A binder for this site on the HTH LytTR-type domain-containing protein from Bacteroidota must cover two kinds of nonpolar surface: aromatic rings on loops and a strand, and aliphatic side chains on helices. Charged residues and backbone groups lie among them, so the chemical problem is to exclude water from the hydrophobic parts without leaving buried polar groups unpaired.

Target sequence: MKKFNIFLPTKKGKFGTDLKHVLYFESLGDSDYMVLNNDEKIELLMDVDELEQMLWYHGFFRITKNYLINLESVQLIFPGNNPKIVLENGKEIFVPQNRRTELFKSLEVVYQMQETLC

Starting nanobody sequence: EVQLVESGGGLVQPGGSLRLSCAASDYIFINNAMGWYRQAPGKGREFVAAINVFGITKYADSVKGRFTISRDNSKNTVYLQMNSLRAEDTAVYYCAAISDDDGEAKYWGQGTQVTVSS

The predicted pose of the binder on its target:
Amino acid sequence: MKKFNIFLPTKKGKFGTDLKHVLYFESLGDSDYMVLNNDEKIELLMDVDELEQMLWYHGFFRITKNYLINLESVQLIFPGNNPKIVLENGKEIFVPQNRRTELFKSLEVVYQMQETLC
Amino acid sequence: EVQLVESGGGLVQPGGSLRLSCAASDYIFINNAMGWYRQAPGKGREFVAAINVFGITKYADSVKGRFTISRDNSKNTVYLQMNSLRAEDTAVYYCAAISDDDGEAKYWGQGTQVTVSS
Repeated sequence: MKKFNIFLPTKKGKFGTDLKHVLYFESLGDSDYMVLNNDEKIELLMDVDELEQMLWYHGFFRITKNYLINLESVQLIFPGNNPKIVLENGKEIFVPQNRRTELFKSLEVVYQMQETLC
Repeated sequence: EVQLVESGGGLVQPGGSLRLSCAASDYIFINNAMGWYRQAPGKGREFVAAINVFGITKYADSVKGRFTISRDNSKNTVYLQMNSLRAEDTAVYYCAAISDDDGEAKYWGQGTQVTVSS
């Protein structure tokens, strides 16, 4: 992922980060969170629906209603009857069957982009 | 000069299928999300489907489950497979290149007519 700085609203003001440090966004009941590669978890004043629209062009994939993931943060892929992915911080997310084909195709594209940059 | 060239429109019976194609110049294709919009007589142009450079798709609610957008990067071509066509799908269909900066369509094709009629 190319460097891209964003500022996201939090209760303490706007939080600035480079998207390459973001592993995923998570919706937990009343609040939505950004999880960074240093394991910081930052409560946001935006929901994952808004984040999905804003970040659609930046390699973020809505895997479930609760998770919007950075495709570049995926470390392991377990296909099979109950497919799951594992992110760089060890987070495991099961892949709904109706999202499986698009997710795995998108991950192939991301993997090939990373190989051409090496 | 930017060129988006649609093809594949025609007359089809209700319940039938059509596949639209849109060929784009190399630099347009690799730098933009690609999408389809449509315009029925006397109405505004409406969003149908889009696919970004990662292969992540989005659809208008009216076409989900019936239409499938795809891209073939080796041919710089985006496709719209339209199944289970209905009379309300009758429109001129436009291919568009959508900027990843603001989500706005920057370049448009000339359109191809799709008519769904008994």

All structures and binding effects described here are computed predictions rather than measurements. Numbering is sequential along each chain and follows no antibody scheme. Every mutation is made in the nanobody, and each variant is compared with its parent, the best design so far.

## Variant 1: Ile51 to Leu

The Ile51 to Leu variant is predicted to bind less strongly than the parent. Ile51, in CDR2, only grazes target Trp56, and the variant has no reliable pose. Since leucine differs only in where it branches, the cause may be a change in loop shape.

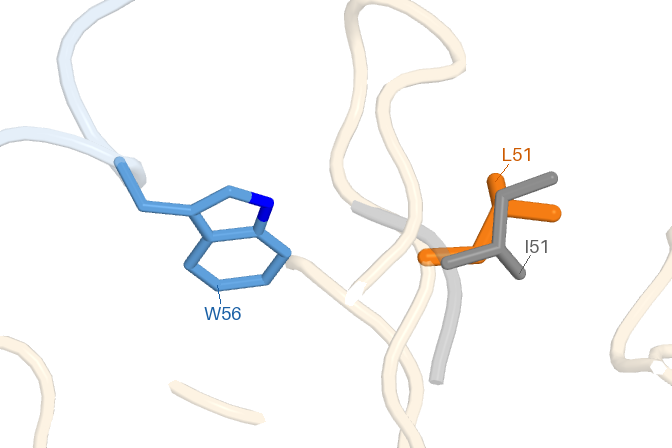
Ile51 to Leu beside target Trp56, with the old side chain gray, the new one orange and the target blue. The close-ups each come from a single predicted structure, whose polar contacts are dashed; the description keeps to bonds found in a majority of the models.

## Variant 2: Ala50 to Ile, Asp100 to Ala

Relative to the parent, Ala50 to Ile with Asp100 to Ala strengthens the predicted association. Ala50 in CDR2 touches only target Trp56, whereas isoleucine also reaches Tyr57, although binder Ala33 loses its Trp56 contact. In CDR3, Ala100 lies against Tyr57 as aspartate did, but without a charge to desolvate. Either change could suit this aromatic patch, and both are carried forward.

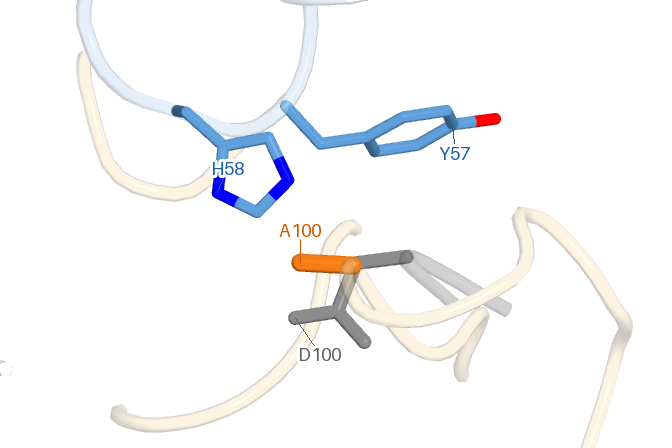
Asp100 to Ala, with target Tyr57 and His58.

## Variant 3: Ala33 to Gly, Gly55 to Asp

With Ala33 to Gly and Gly55 to Asp, modelled binding is far weaker than in the parent. The first mutation removes a CDR1 methyl group from beside target Tyr57. The second puts a carboxylate where glycine skims target Glu102 and Ser106. Lost packing and charge repulsion are both plausible, but no dependable pose distinguishes them.

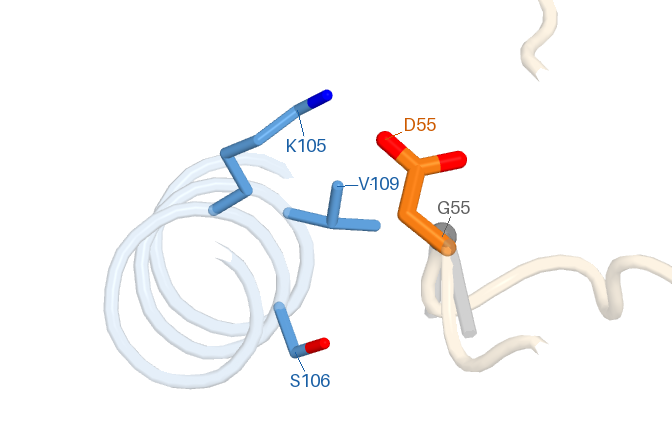
Gly55 to Asp, with target Lys105, Ser106 and Val109.

## Variant 4: Phe54 to Tyr, Ile56 to Gln

Phe54 to Tyr with Ile56 to Gln is a predicted improvement. Tyrosine retains the contacts with target His58, Gly59, Leu71, Val110 and Met113, and the backbone hydrogen bond to Ser106. Glutamine still rests against target Trp56 and Phe61 but adds a hydrogen bond to the Phe60 backbone.

Elsewhere, binder Lys58 gains a hydrogen bond to target Gln53, while binder Thr57 loses its backbone bond to target Glu102. The pair appears to add polar complementarity without sacrificing packing, and both mutations join the parent.

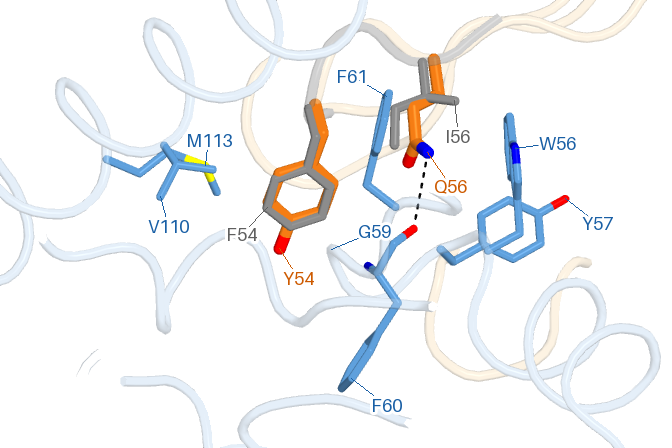
Phe54 to Tyr and Ile56 to Gln, with target Trp56, Gly59, Phe60, Phe61, Val110 and Met113.

## Variant 5: Asn52 to Glu

The Asn52 to Glu variant is expected to bind far less strongly than the parent. Asn52 lies against target Trp56 and hydrogen-bonds to its backbone. Glutamate is longer and charged, and its carboxylate cannot donate a hydrogen bond, which may explain why the variant cannot be placed with confidence.

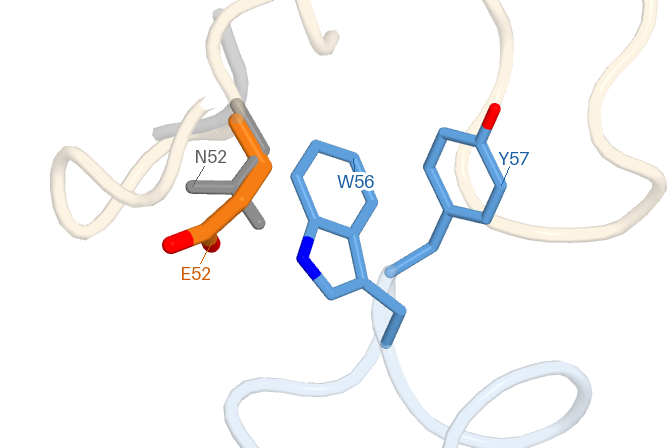
Asn52 to Glu, with target Trp56 and Tyr57.

## Variant 6: Val53 to Ile

Val53 to Ile leaves the predicted association essentially unchanged. Valine scarcely reaches target Val109 and Met113, while isoleucine settles against Met113. The added contact seems too peripheral to matter, and valine stays.

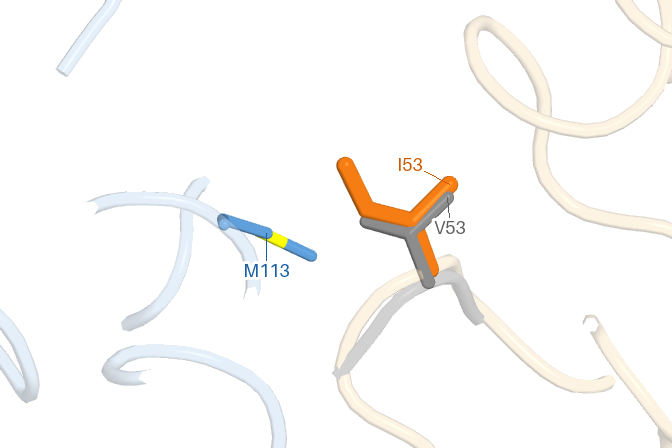
Val53 to Ile, with target Met113.

## Variant 7: Val53 to Ile, Gly103 to Lys

With Val53 to Ile and Gly103 to Lys, computed binding is about as strong as in the parent. Ile53 again meets target Met113. In CDR3, where glycine only brushes target Tyr57, lysine packs against it and hydrogen-bonds to the backbone of target Met54. The cost of ordering a flexible side chain may cancel these gains, and neither mutation is kept.

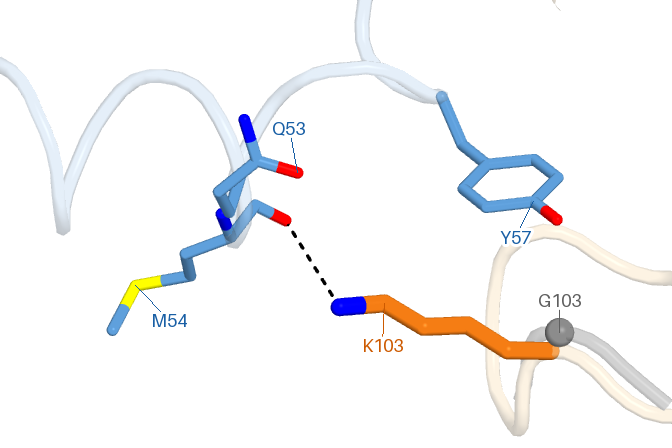
Gly103 to Lys, with target Gln53, Met54 and Tyr57.

## Variant 8: Ile51 to Val

Ile51 to Val is predicted to be neutral. Both residues make only glancing contact with target Trp56. Valine shares isoleucine's branch at the beta carbon, which leucine lacks, suggesting that shape matters more here than size. The parent retains isoleucine.

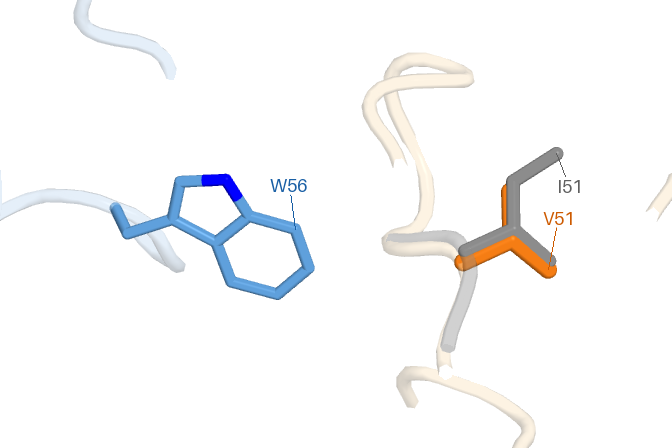
Ile51 to Val, with target Trp56.

## Variant 9: Tyr54 to Gln

In the model, the Tyr54 to Gln variant binds far less strongly than the parent. Tyrosine spans target loop residues His58 and Gly59 and helical residues Leu71, Val110 and Met113. A flexible polar amide probably cannot replace that broad ring, and no convincing pose emerges.

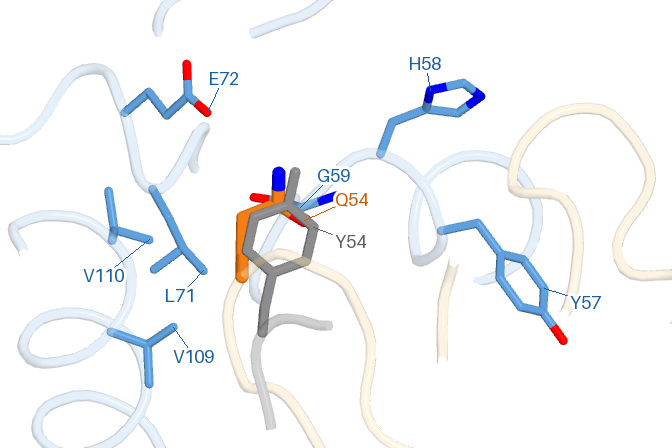
Tyr54 to Gln, with target His58, Gly59, Leu71 and Val110.

## Variant 10: Ile50 to Leu, Tyr54 to Val

Relative to the parent, Ile50 to Leu with Tyr54 to Val weakens the predicted association. Leu50 preserves the contacts with target Trp56 and Tyr57. Val54 sits against target Gly59, Leu71, Ser106 and Val110 but falls short of His58 and Met113. Binder Gln56 also loses its bond to the target backbone, though binder Asp101 gains contact with target Phe4. An underfilled pocket at position 54 is the likelier cause, but the two mutations are not separated.

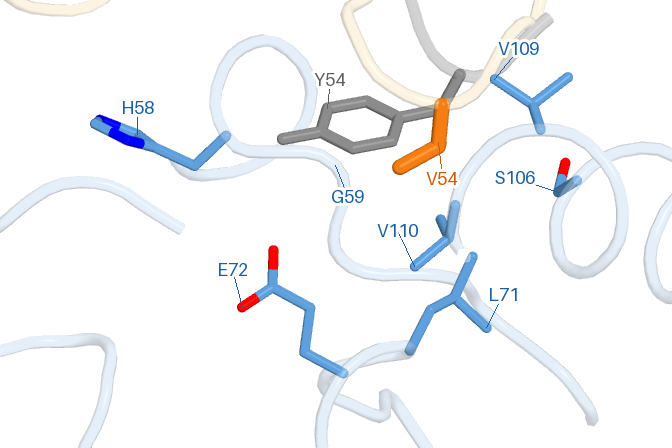
Tyr54 to Val, with target His58, Gly59, Leu71, Ser106 and Val110.

## Variant 11: Tyr54 to Val, Asp101 to Asn

With Tyr54 to Val and Asp101 to Asn, modelled binding is far weaker than in the parent. Valine again misses target His58 and Met113, and binder Gln56 and Lys58 lose their hydrogen bonds to the target. Asn101 rests on target Phe4, whereas aspartate lies just within reach of target Lys2. Removing a negative charge near that lysine may compound the loss of the ring.

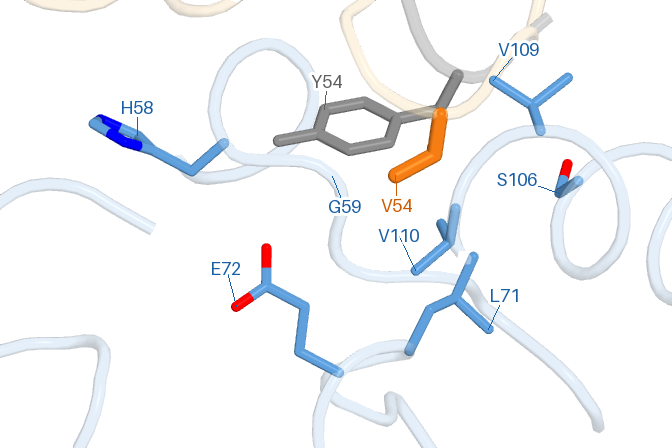
Tyr54 to Val, shown among target Gly59, Leu71, Glu72, Ser106 and Val110.

## Variant 12: Gln56 to Ser

Gln56 to Ser is a predicted setback. Serine still touches target Trp56 and finds a hydrogen bond to Glu102, but it gives up both Phe61 and the Phe60 backbone. Polarity alone appears insufficient without the length to reach the target's strand.

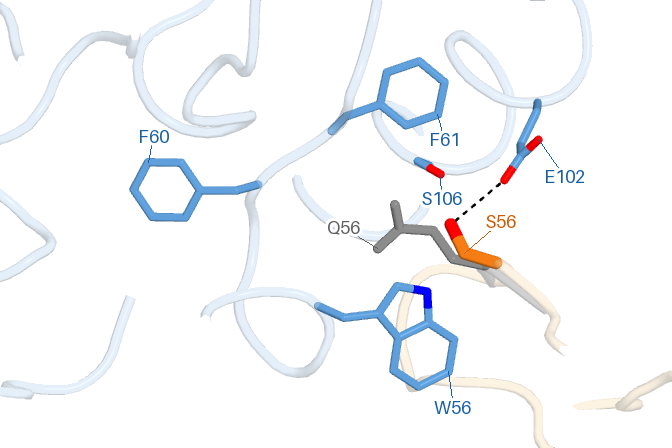
Gln56 to Ser, with target Trp56, Phe60, Phe61 and Glu102.

## Variant 13: Ala33 to Tyr, Ala100 to Leu

The variant combining Ala33 to Tyr and Ala100 to Leu is expected to bind far less strongly than the parent. Both alanines lie against target Tyr57, so larger side chains may crowd its ring. The variant has no trustworthy pose, and either mutation could be responsible.

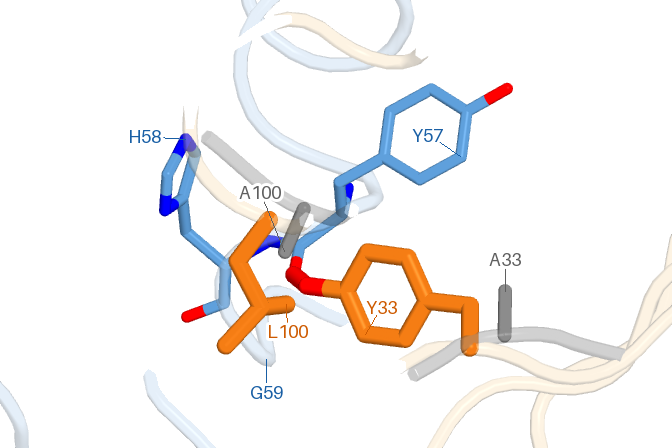
Ala33 to Tyr and Ala100 to Leu, with target Tyr57, His58 and Gly59.

## Variant 14: Ala33 to Gly

Ala33 to Gly alone weakens the computed association relative to the parent. Alanine touches target Tyr57, whereas glycine makes no lasting target contact and may also loosen CDR1. The larger loss in variant 3 hints that Asp55 carries its own penalty, although the parents differ.

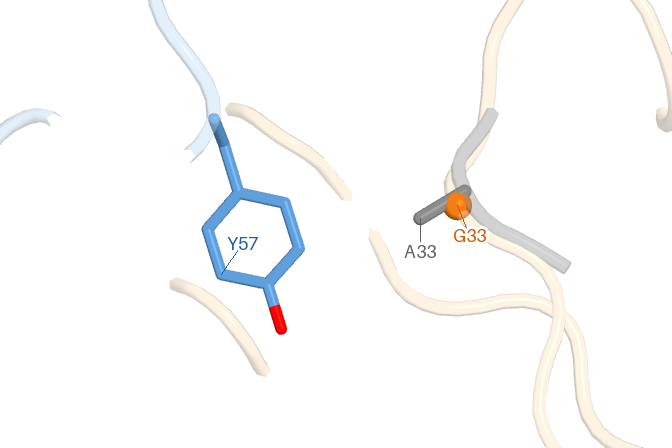
Ala33 to Gly, with target Tyr57.

## Variant 15: Tyr54 to Trp, Lys58 to Phe

With Tyr54 to Trp and Lys58 to Phe, predicted binding is far weaker than in the parent. Tryptophan may be too wide for the space tyrosine fills. Lys58 lies along target Trp56 and hydrogen-bonds to Gln53, a bond that a phenyl ring cannot make. Without a reliable pose, both explanations remain tentative.

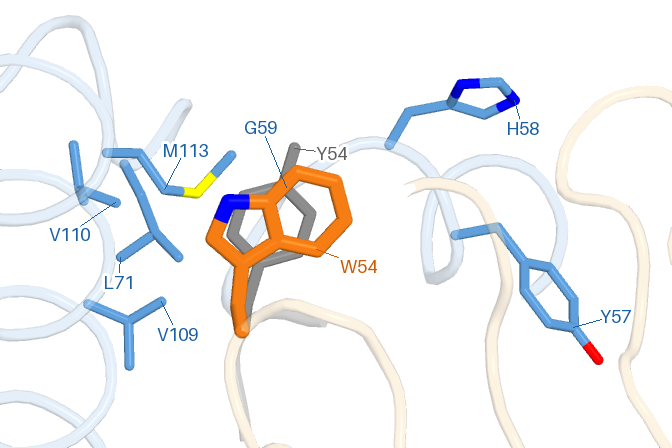
Tyr54 to Trp, with target His58, Gly59, Leu71, Val110 and Met113.

## Variant 16: Ile98 to Val

Ile98 to Val is predicted to make little difference and is not kept. The shorter CDR3 side chain still meets target Tyr57. Binder Lys58 loses its hydrogen bond to target Gln53, which suggests that this bond contributes little.

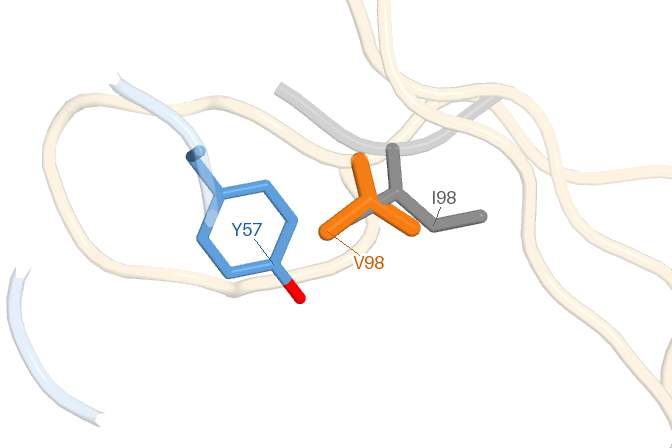
Ile98 to Val, with target Tyr57.

## Variant 17: Tyr54 to Gln, Gln56 to Tyr

The variant carrying Tyr54 to Gln and Gln56 to Tyr is computed to bind far less strongly than the parent. The swap takes the ring away from target Leu71, Val110 and Met113, and the amide away from the Phe60 backbone. No clear pose results, presumably because each group suits its own part of the surface.

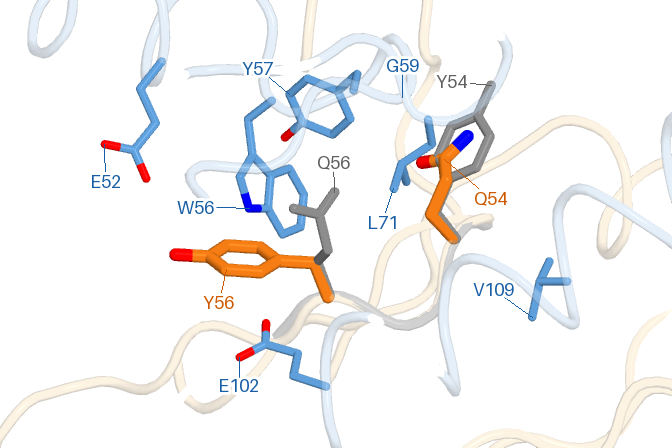
Tyr54 to Gln and Gln56 to Tyr laid onto the parent's pose, with target Trp56, Gly59, Leu71 and Glu102.

## Variant 18: Gly55 to Ala

Relative to the parent, Gly55 to Ala strengthens the predicted association. Glycine has no persistent target contact in this parent, while alanine packs against target Lys105. The methyl group probably meets the hydrocarbon portion of the lysine and may also stiffen CDR2, without the bulk or charge of the aspartate in variant 3. The mutation is carried forward.

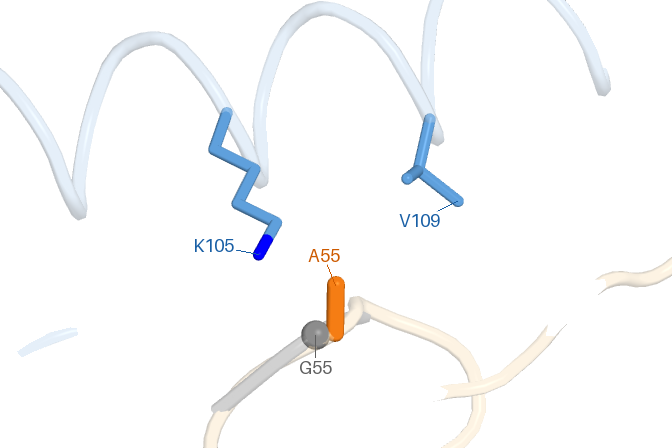
Gly55 to Ala, with target Lys105 and Val109.

## Variant 19: Val53 to Ile

With Val53 to Ile in this new background, modelled binding is about as strong as in the parent. Valine now contacts target Met113 itself, and isoleucine finds no further partner, so valine remains.

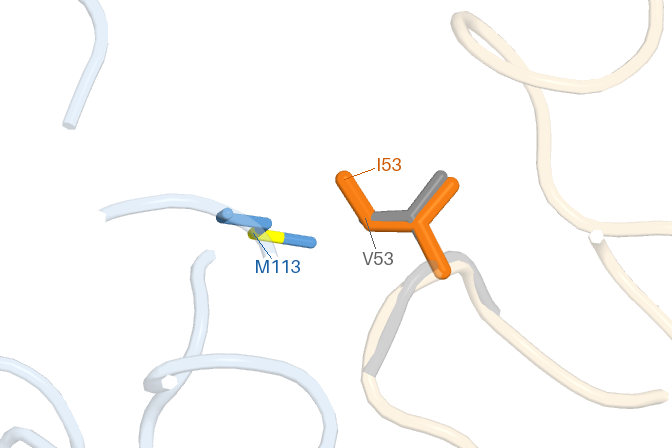
Val53 to Ile beside target Met113.

## What the target asks of a binder

The best design is variant 18, which carries Ala50 to Ile, Phe54 to Tyr, Gly55 to Ala, Ile56 to Gln and Asp100 to Ala. It is predicted to bind far more strongly than the starting nanobody, and its interface is modelled with moderate confidence.

Final sequence: EVQLVESGGGLVQPGGSLRLSCAASDYIFINNAMGWYRQAPGKGREFVAIINVYAQTKYADSVKGRFTISRDNSKNTVYLQMNSLRAEDTAVYYCAAISADDGEAKYWGQGTQVTVSS

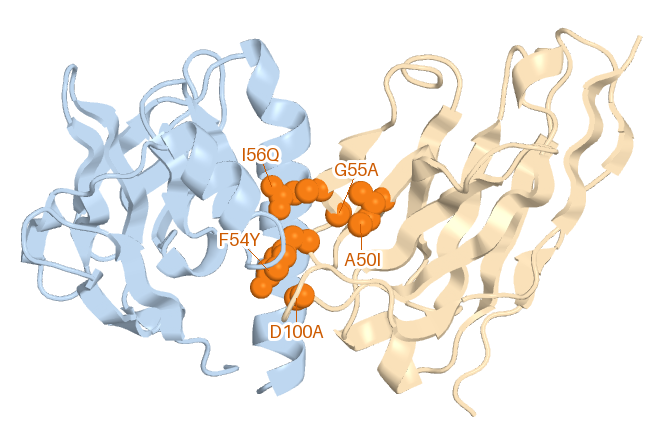
The final complex, with the target pale blue, the binder pale orange and the side chains that differ from the start as orange spheres.

The predictions favor an interface carried mainly by CDR2. Binder position 54 calls for a single aromatic ring between the target's loop and helices, and in the final model Tyr54 also hydrogen-bonds to target Glu72. Amides at positions 52 and 56 suit the surface around target Trp56, packing against it while bonding to the target backbone. Alanine is favored at position 55, beside target Lys105.

Around target Trp56 and Tyr57, the predictions favor nonpolar side chains of modest size: isoleucine at binder position 50, isoleucine or valine at 98, and alanine at 33 and 100. A beta-branched residue seems preferable at 51. Binder Asp101, which forms a salt bridge with target Lys2 in the final model, is probably worth retaining.

The changes to avoid, on these predictions, are glutamate at 52, a short side chain at 56, glycine at 33 and loss of the ring at 54. Aspartate at 55 and added bulk at 33, 54, 58 or 100 are also suspect, though tested only in pairs. Extra contacts from positions 53 and 103 bring no predicted gain, so a new contact does not by itself make a better design.